# Exploring an antibody interface with a NifU family protein

The target is a NifU family protein from Eubacteriales, possibly a single domain of it. The binder is an antibody Fv, numbered sequentially along each chain.

Target sequence: MELKDYLTDVAAPKIRGDGGWLDVLAVDGDAVKVQLQGECSKCSIAKDCMDWVCAEVRRDLRREIRIEFVRRKPFFWDTV

Starting binder: VH: EVQLQQSGTVLARPGTSVKMSCKASGYTFTNYYLHWVKQRPGQGLEWIGSIFPPNGKTNYKQKFKGKAKLTAVTSASTAYMEVNSLTNEDSAVYYCTRLTRFHPEHYWGQGTLVTVSA VL: DIQMTQTTSSLSASLGDRVTIGCRASQDISSFLNWYQQKPDGAVRLLIYYASRLASGVPSRFSGSGSGTHFSLTISNLEQEDIGTYFCHQFDRSPWTFGSGTKLEIK

In silico complex, binder last:
Amino acid sequence: MELKDYLTDVAAPKIRGDGGWLDVLAVDGDAVKVQLQGECSKCSIAKDCMDWVCAEVRRDLRREIRIEFVRRKPFFWDTV
Amino acid sequence: EVQLQQSGTVLARPGTSVKMSCKASGYTFTNYYLHWVKQRPGQGLEWIGSIFPPNGKTNYKQKFKGKAKLTAVTSASTAYMEVNSLTNEDSAVYYCTRLTRFHPEHYWGQGTLVTVSA
Amino acid sequence: DIQMTQTTSSLSASLGDRVTIGCRASQDISSFLNWYQQKPDGAVRLLIYYASRLASGVPSRFSGSGSGTHFSLTISNLEQEDIGTYFCHQFDRSPWTFGSGTKLEIK
């Protein structure tokens, strides 16, 4: 399974079920850039979430990847 | 506040089926997996599987495939689990729970007791 | 499947004590481990998530540590309300699995 497809079809749905959103912005070899929203985008959680994603990829694809993430801070959700 | 309200105690006969419910409130039902957990008397917790309500996608522990069926009705914010071909091994308390990997808030229903006897 | 082992099935302690409950994973699960408390009435709540982070509303006398395969839950200054059974839970990979539980009793 290709890395982008794994992130989109396996990892992101698991994150979505935890109240988070992970969108793949770019994949260049083992370097990955993603956008996070919701629970996975919170300061105290984002790194832990990305470490889990890296562990999933290491286990299932036998690859070490580096994830750079950007947070999309929902305009509305900061106050809720 | 988040609540998971489960249906009441069931006394069932071997070979029949039971369908129990879990009504969610206090959060957006379609944003989270709901998980089901079994606990036999005097024993530990056993994960059965999960459902993602907006698309109905399920994941099951292998031993429960074909034994348990998870469904959800999003308009009623209610998840269901049906356990078929009941035996004494199915006598347990069944919990629905909103578990997440990294969120500090997990919520458990009060449990549904199922007793299977002749 | 990842087996979660809690070798101590029951533990008796006095009010004010410091107790430590261990949990071992059959494979490296990094820090993807939770601790739950089940009260005698059956109610379950999250105590620790991501091996060491305190869940919402949980007293600071609870703490968790460990990574990889060895984990522990520590309860400082034991109180009457801490009676119950404690379960570790791995969420590293499916199927999610729990330890067999450690029942905590007050002398």

The target site includes the stretch from Pro13 to Gly19, along with Glu39, Ile45 and a helical face running from Asp48 to Arg59. Every structure and binding verdict here comes from computation, not from experiment.

Each round makes replacements in the template, the best design so far, and is judged against it. Binder residues are marked heavy or light, and all others belong to the target.

## Round 1

What happens on changing heavy asparagine 31 to aspartate, heavy tyrosine 32 to histidine and heavy arginine 101 to tyrosine?

Prediction: The variant is expected to be a stronger binder and becomes the template. Heavy Asp31 turns a hydrogen bond with target Arg16 into a salt bridge, while heavy His32 loses the tyrosine's hydrogen bond to Glu39. Heavy Tyr101 gives up a salt bridge to Asp18 but still packs against it and Trp52, and adds Lys14. The backbones of heavy Phe102 and His103 also gain hydrogen bonds to Asp18. No single replacement can be credited.

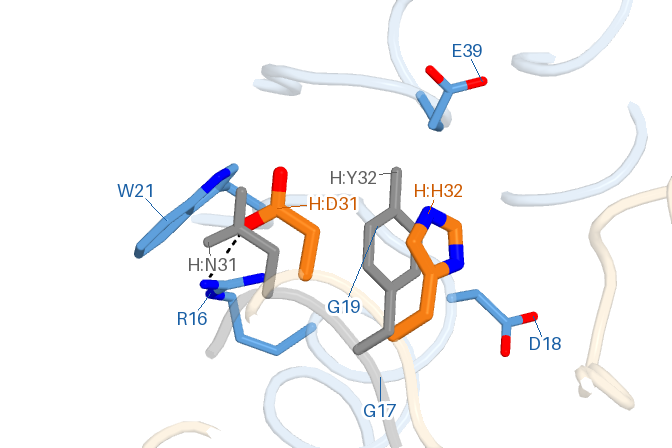
Heavy asparagine 31 to aspartate and tyrosine 32 to histidine near target Arg16, Asp18 and Glu39, with old side chains gray, new ones orange and target residues blue. Dashes in these pictures mark polar contacts in a single prediction; a bond that most other predictions lack is treated as absent in the text.

## Round 2

How does the design fare with heavy threonine 30 to isoleucine, heavy tyrosine 33 to serine and light arginine 93 to leucine?

Prediction: It scores below the template, which stays. Heavy Ser33 keeps the backbone bond with target Gly17 but loses the tyrosine's hydrogen bond to the Pro13 backbone and its packing against Lys14. Light Leu93 removes a like-charge pairing with Arg59, but also a salt bridge to Asp60. Heavy position 30 only grazes Arg16 either way, so the other two replacements are likelier causes.

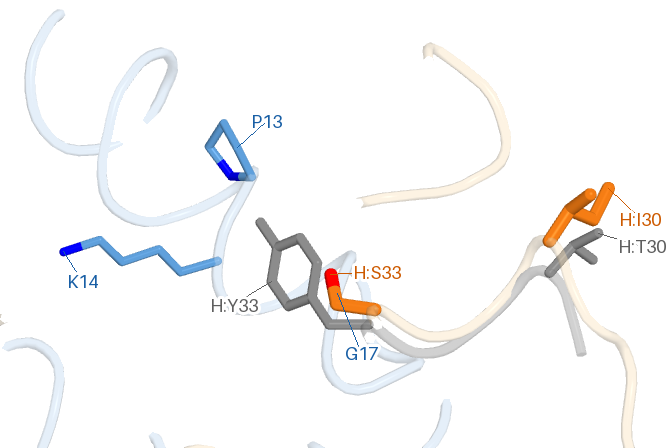
Heavy tyrosine 33 to serine and threonine 30 to isoleucine, with target Pro13, Lys14 and Gly17.

## Round 3

What is the effect of heavy phenylalanine 102 to methionine?

Prediction: This is predicted to diminish binding sharply and is dropped. The ring lies among target Ile15, Asp18, Cys40, Ile45, Cys49 and Trp52. Methionine no longer reaches Cys40 or Ile45, suggesting that a flexible chain fills this largely hydrophobic pocket less well.

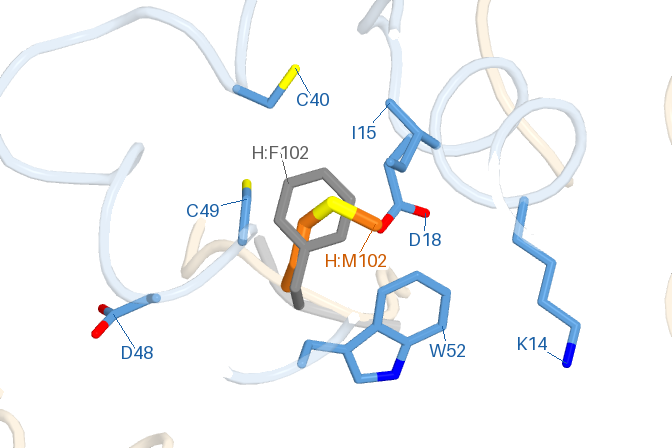
Heavy phenylalanine 102 to methionine among target Ile15, Cys40, Cys49 and Trp52.

## Round 4

What follows from light phenylalanine 32 to asparagine?

Prediction: The replacement is predicted to boost binding and is carried forward. Phenylalanine rests against target Trp52, Ala55 and Glu56, whereas asparagine hydrogen-bonds to Trp52 and Glu56. A small amide probably suits these polar groups better than a ring does. Heavy Phe102 also gains contact with Asp48 and loses Ile15.

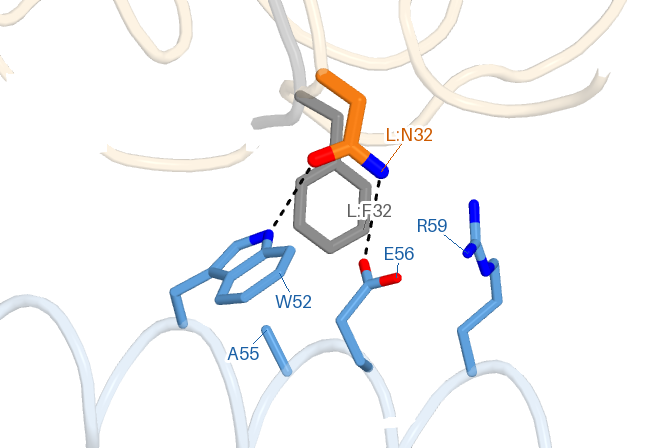
Light phenylalanine 32 to asparagine beside target Trp52, Ala55 and Glu56.

## Round 5

How does heavy phenylalanine 102 to methionine perform in this template?

Prediction: A weaker binder is expected, so phenylalanine remains. Both side chains touch target Asp48, Cys49 and Trp52, although heavy Tyr33 loses its bond to Pro13 in the variant. The local contacts do not explain the decline, but the ring's shape may again fit better.

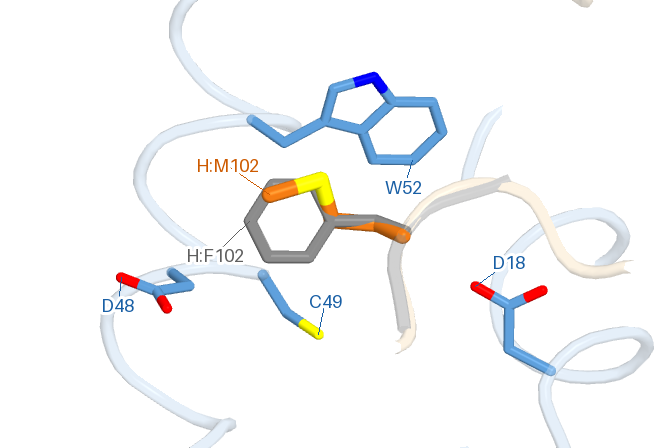
Heavy phenylalanine 102 to methionine near target Asp18, Asp48, Cys49 and Trp52.

## Round 6

What about heavy tyrosine 33 to aspartate?

Prediction: The variant scores far below the template and is discarded. Its position on the target is too uncertain to read contacts. Aspartate is presumably too short to reproduce the tyrosine's bond to the target Pro13 backbone, and it brings negative charge toward Asp18.

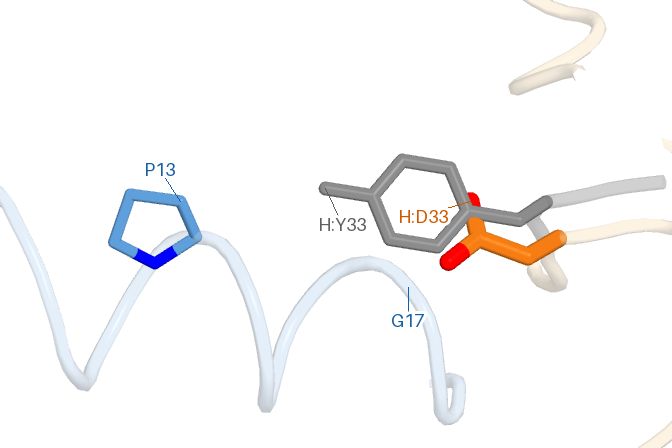
Heavy tyrosine 33 to aspartate, with target Pro13 and Gly17.

## Round 7

What comes of heavy proline 104 to tyrosine?

Prediction: Binding is predicted to diminish greatly, and proline stays. It packs against target Ile45 in the template, but the variant yields no reliable complex. Proline's rigidity may shape the CDR-H3 loop, or tyrosine may simply be too bulky.

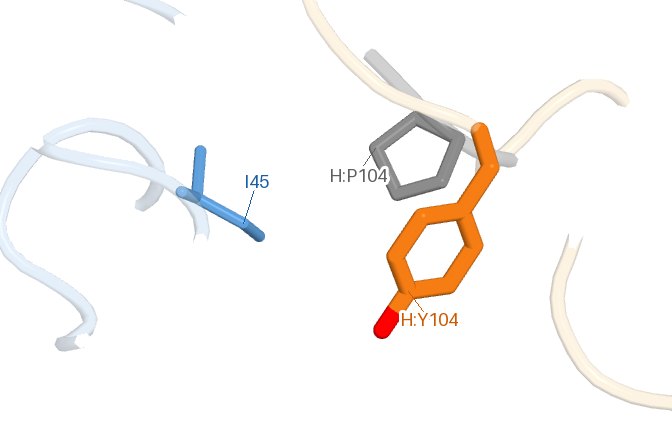
Heavy proline 104 to tyrosine beside target Ile45.

## Round 8

How do heavy tyrosine 33 to phenylalanine, heavy phenylalanine 52 to glycine and light arginine 53 to glutamine work together?

Prediction: They are expected to make a much weaker binder and are not kept. No dependable binding geometry emerges. The replacements remove a hydroxyl suited to bonding with target Pro13, a ring lying against Arg16 and a charge paired with Asp48. Their separate costs are unknown.

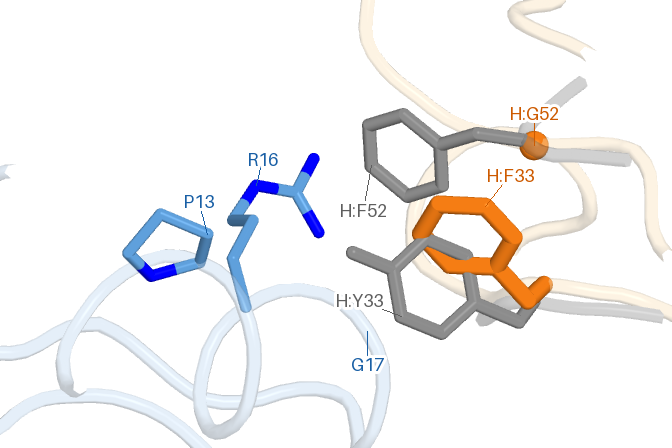
Heavy tyrosine 33 to phenylalanine and phenylalanine 52 to glycine, laid onto the earlier design's pose, with target Pro13, Arg16 and Gly17.

## Round 9

What does heavy phenylalanine 52 to isoleucine do?

Prediction: It scores below the template and is set aside. Isoleucine makes no consistent target contact where phenylalanine lies against Arg16, and heavy Asp31 loses its backbone bond with Gly19. A few new contacts elsewhere apparently do not compensate. An aromatic face probably suits the arginine better.

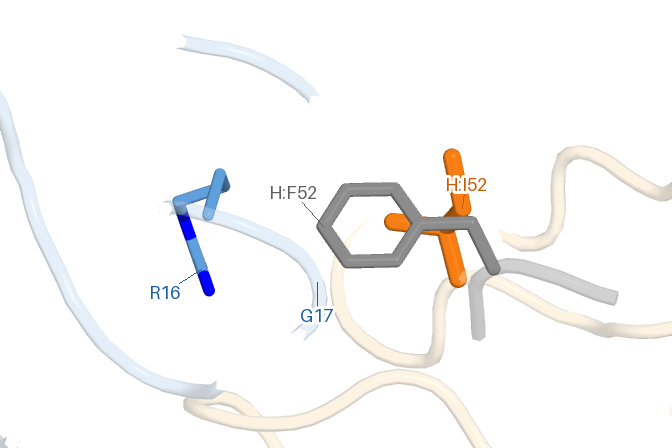
Heavy phenylalanine 52 to isoleucine near target Arg16 and Gly17.

## Round 10

What results from heavy threonine 100 to lysine?

Prediction: A stronger binder is expected, and this becomes the template. Lysine retains threonine's packing against target Asp18 and adds a hydrogen bond to its backbone. Positive charge may also help near this acidic patch, though no salt bridge appears.

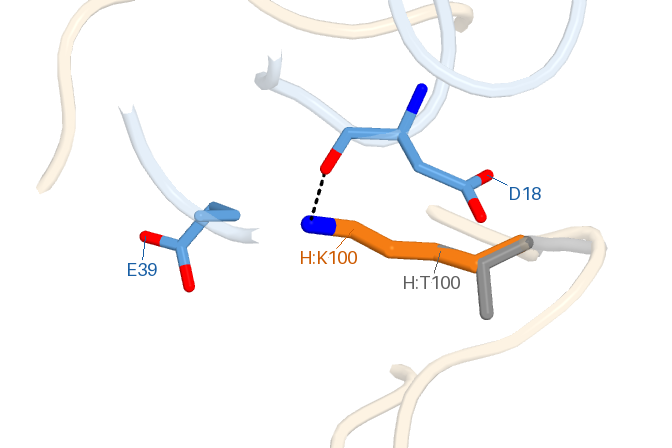
Heavy threonine 100 to lysine near target Asp18 and Glu39.

## Round 11

What if heavy threonine 30 goes to glutamate, heavy tyrosine 33 to asparagine and heavy lysine 100 to arginine?

Prediction: The combination is predicted to diminish binding markedly and is rejected. Heavy Arg100 reproduces lysine's contacts, and heavy Glu30 hardly meets target Arg16. Heavy Asn33 loses the bond to Pro13, and heavy His103 loses contact with Ile45. Removing the tyrosine is a plausible cause, but is not isolated.

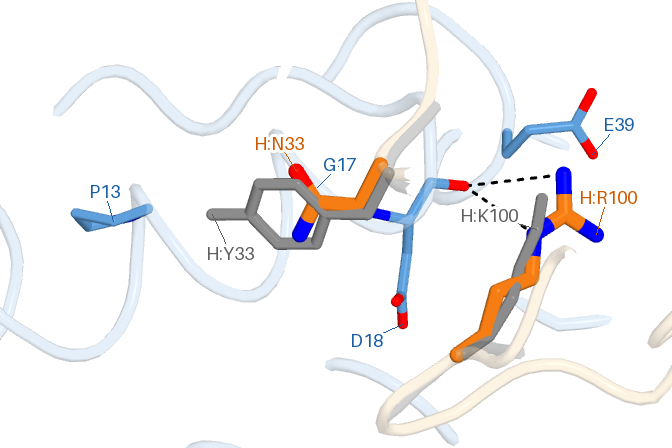
Heavy tyrosine 33 to asparagine and lysine 100 to arginine, with target Pro13, Gly17, Asp18 and Glu39.

## Round 12

Where do heavy tyrosine 33 to aspartate, heavy lysine 100 to alanine and light asparagine 32 to leucine leave the design?

Prediction: It scores far below the template, which is retained. Heavy Asp33 loses the bond to target Pro13 and sits near the like-charged Asp18. Heavy Ala100 loses the bond to the Asp18 backbone. Light Leu32 touches Ala55 in place of bonding to Trp52 and Glu56. Each loss could contribute.

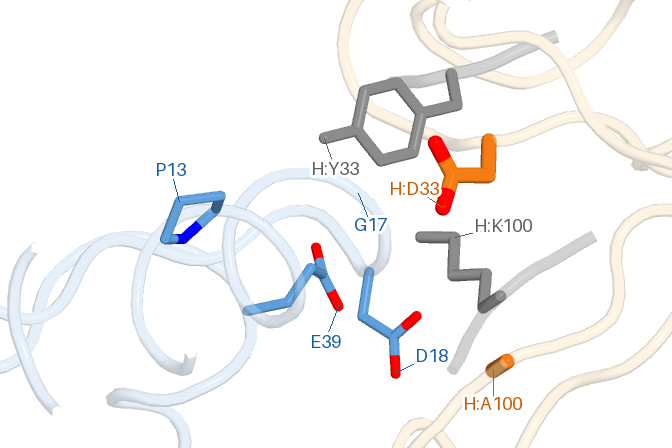
Heavy tyrosine 33 to aspartate and lysine 100 to alanine, with target Pro13, Gly17, Asp18 and Glu39.

## Round 13

What is the outcome of heavy phenylalanine 102 to isoleucine, light tyrosine 50 to threonine and light phenylalanine 91 to leucine?

Prediction: A much weaker binder is expected, so none is adopted. Heavy Ile102 keeps target Cys49 and Trp52 but loses Asp48. Light Tyr50 packs against Trp52 and light Phe91 brushes it, while neither replacement holds a contact. Heavy Tyr101 also loses Trp52, so thinner aromatic packing around this tryptophan may be responsible.

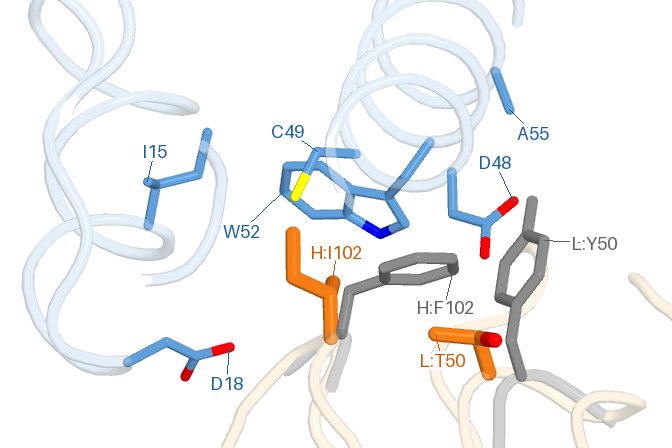
Heavy phenylalanine 102 to isoleucine and light tyrosine 50 to threonine around target Asp48, Cys49 and Trp52.

## Round 14

What happens with heavy phenylalanine 102 to tyrosine, light tyrosine 50 to isoleucine and light aspartate 92 to leucine?

Prediction: Together they are predicted to diminish binding steeply, and the template stands. Heavy Tyr102 adds contacts with target Ile15, Cys40 and Ile45, but may bury its hydroxyl unfavorably. Light Ile50 loses Trp52. Light Leu92 escapes a like-charge pairing with Glu56 but trades the Arg59 salt bridge for packing. The blame cannot be apportioned.

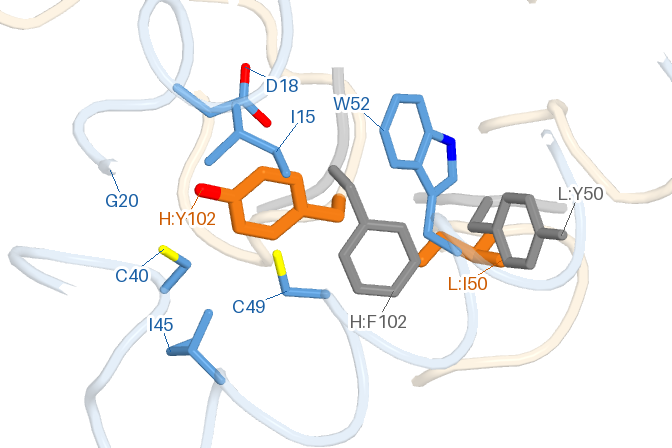
Heavy phenylalanine 102 to tyrosine and light tyrosine 50 to isoleucine, with target Ile15, Cys40, Ile45, Cys49 and Trp52.

## Round 15

How do heavy tyrosine 101 to methionine, heavy histidine 103 to phenylalanine and light asparagine 32 to histidine fare?

Prediction: The variant scores far below the template and is not retained. Its placement is uncertain, so only the original contacts can be described. Heavy Tyr101 packs against target Lys14, Asp18 and Trp52, and light Asn32 bonds to Trp52 and Glu56. Heavy His103 hydrogen-bonds to Glu39, which a phenylalanine side chain cannot do.

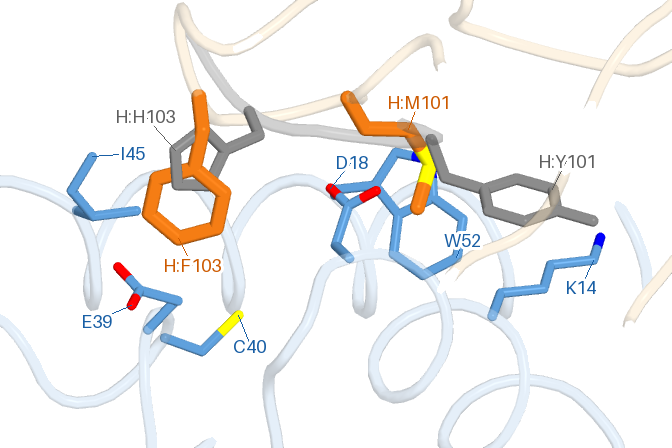
Heavy histidine 103 to phenylalanine and tyrosine 101 to methionine near target Lys14, Asp18, Glu39 and Trp52.

## Which design is best overall?

The round 10 design is predicted to bind far more strongly than the start, with a confidently modelled interface. It carries heavy Asp31, His32, Lys100 and Tyr101, plus light Asn32.

Final binder: VH: EVQLQQSGTVLARPGTSVKMSCKASGYTFTDHYLHWVKQRPGQGLEWIGSIFPPNGKTNYKQKFKGKAKLTAVTSASTAYMEVNSLTNEDSAVYYCTRLKYFHPEHYWGQGTLVTVSA VL: DIQMTQTTSSLSASLGDRVTIGCRASQDISSNLNWYQQKPDGAVRLLIYYASRLASGVPSRFSGSGSGTHFSLTISNLEQEDIGTYFCHQFDRSPWTFGSGTKLEIK

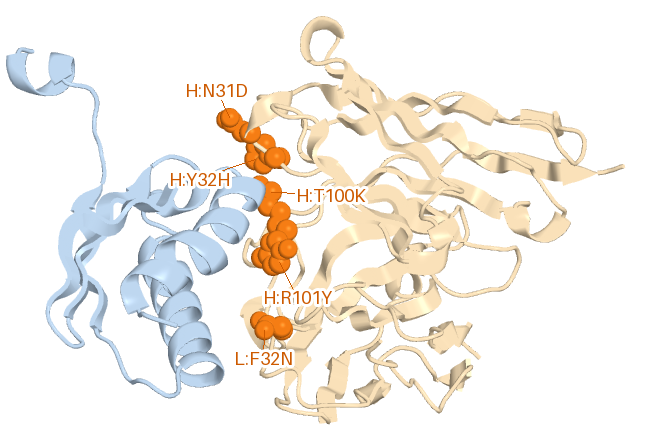
The final complex, with the target pale blue, the binder pale orange and side chains that differ from the start as orange spheres.

## What does this target want from a binder?

The predictions favor a CDR-H3 loop that hydrogen-bonds to target Asp18 and presents rings to Trp52. Heavy position 102 does best with phenylalanine, alongside lysine at 100 and proline at 104. Heavy Tyr33 reaches the Pro13 backbone, heavy Phe52 lies against Arg16, and light position 32 prefers a small amide facing Trp52 and Glu56.

Other features of the best design were changed only in groups, so their support is less direct. These include heavy Tyr101 and light Tyr50 against Trp52, and heavy His103 bonding to Glu39. The same holds for three salt bridges: heavy Asp31 with Arg16, light Arg53 with Asp48 and light Asp92 with Arg59.

The predictions argue against non-aromatic replacements at heavy 52 and 102, a short or acidic side chain at heavy 33, and tyrosine in place of heavy Pro104.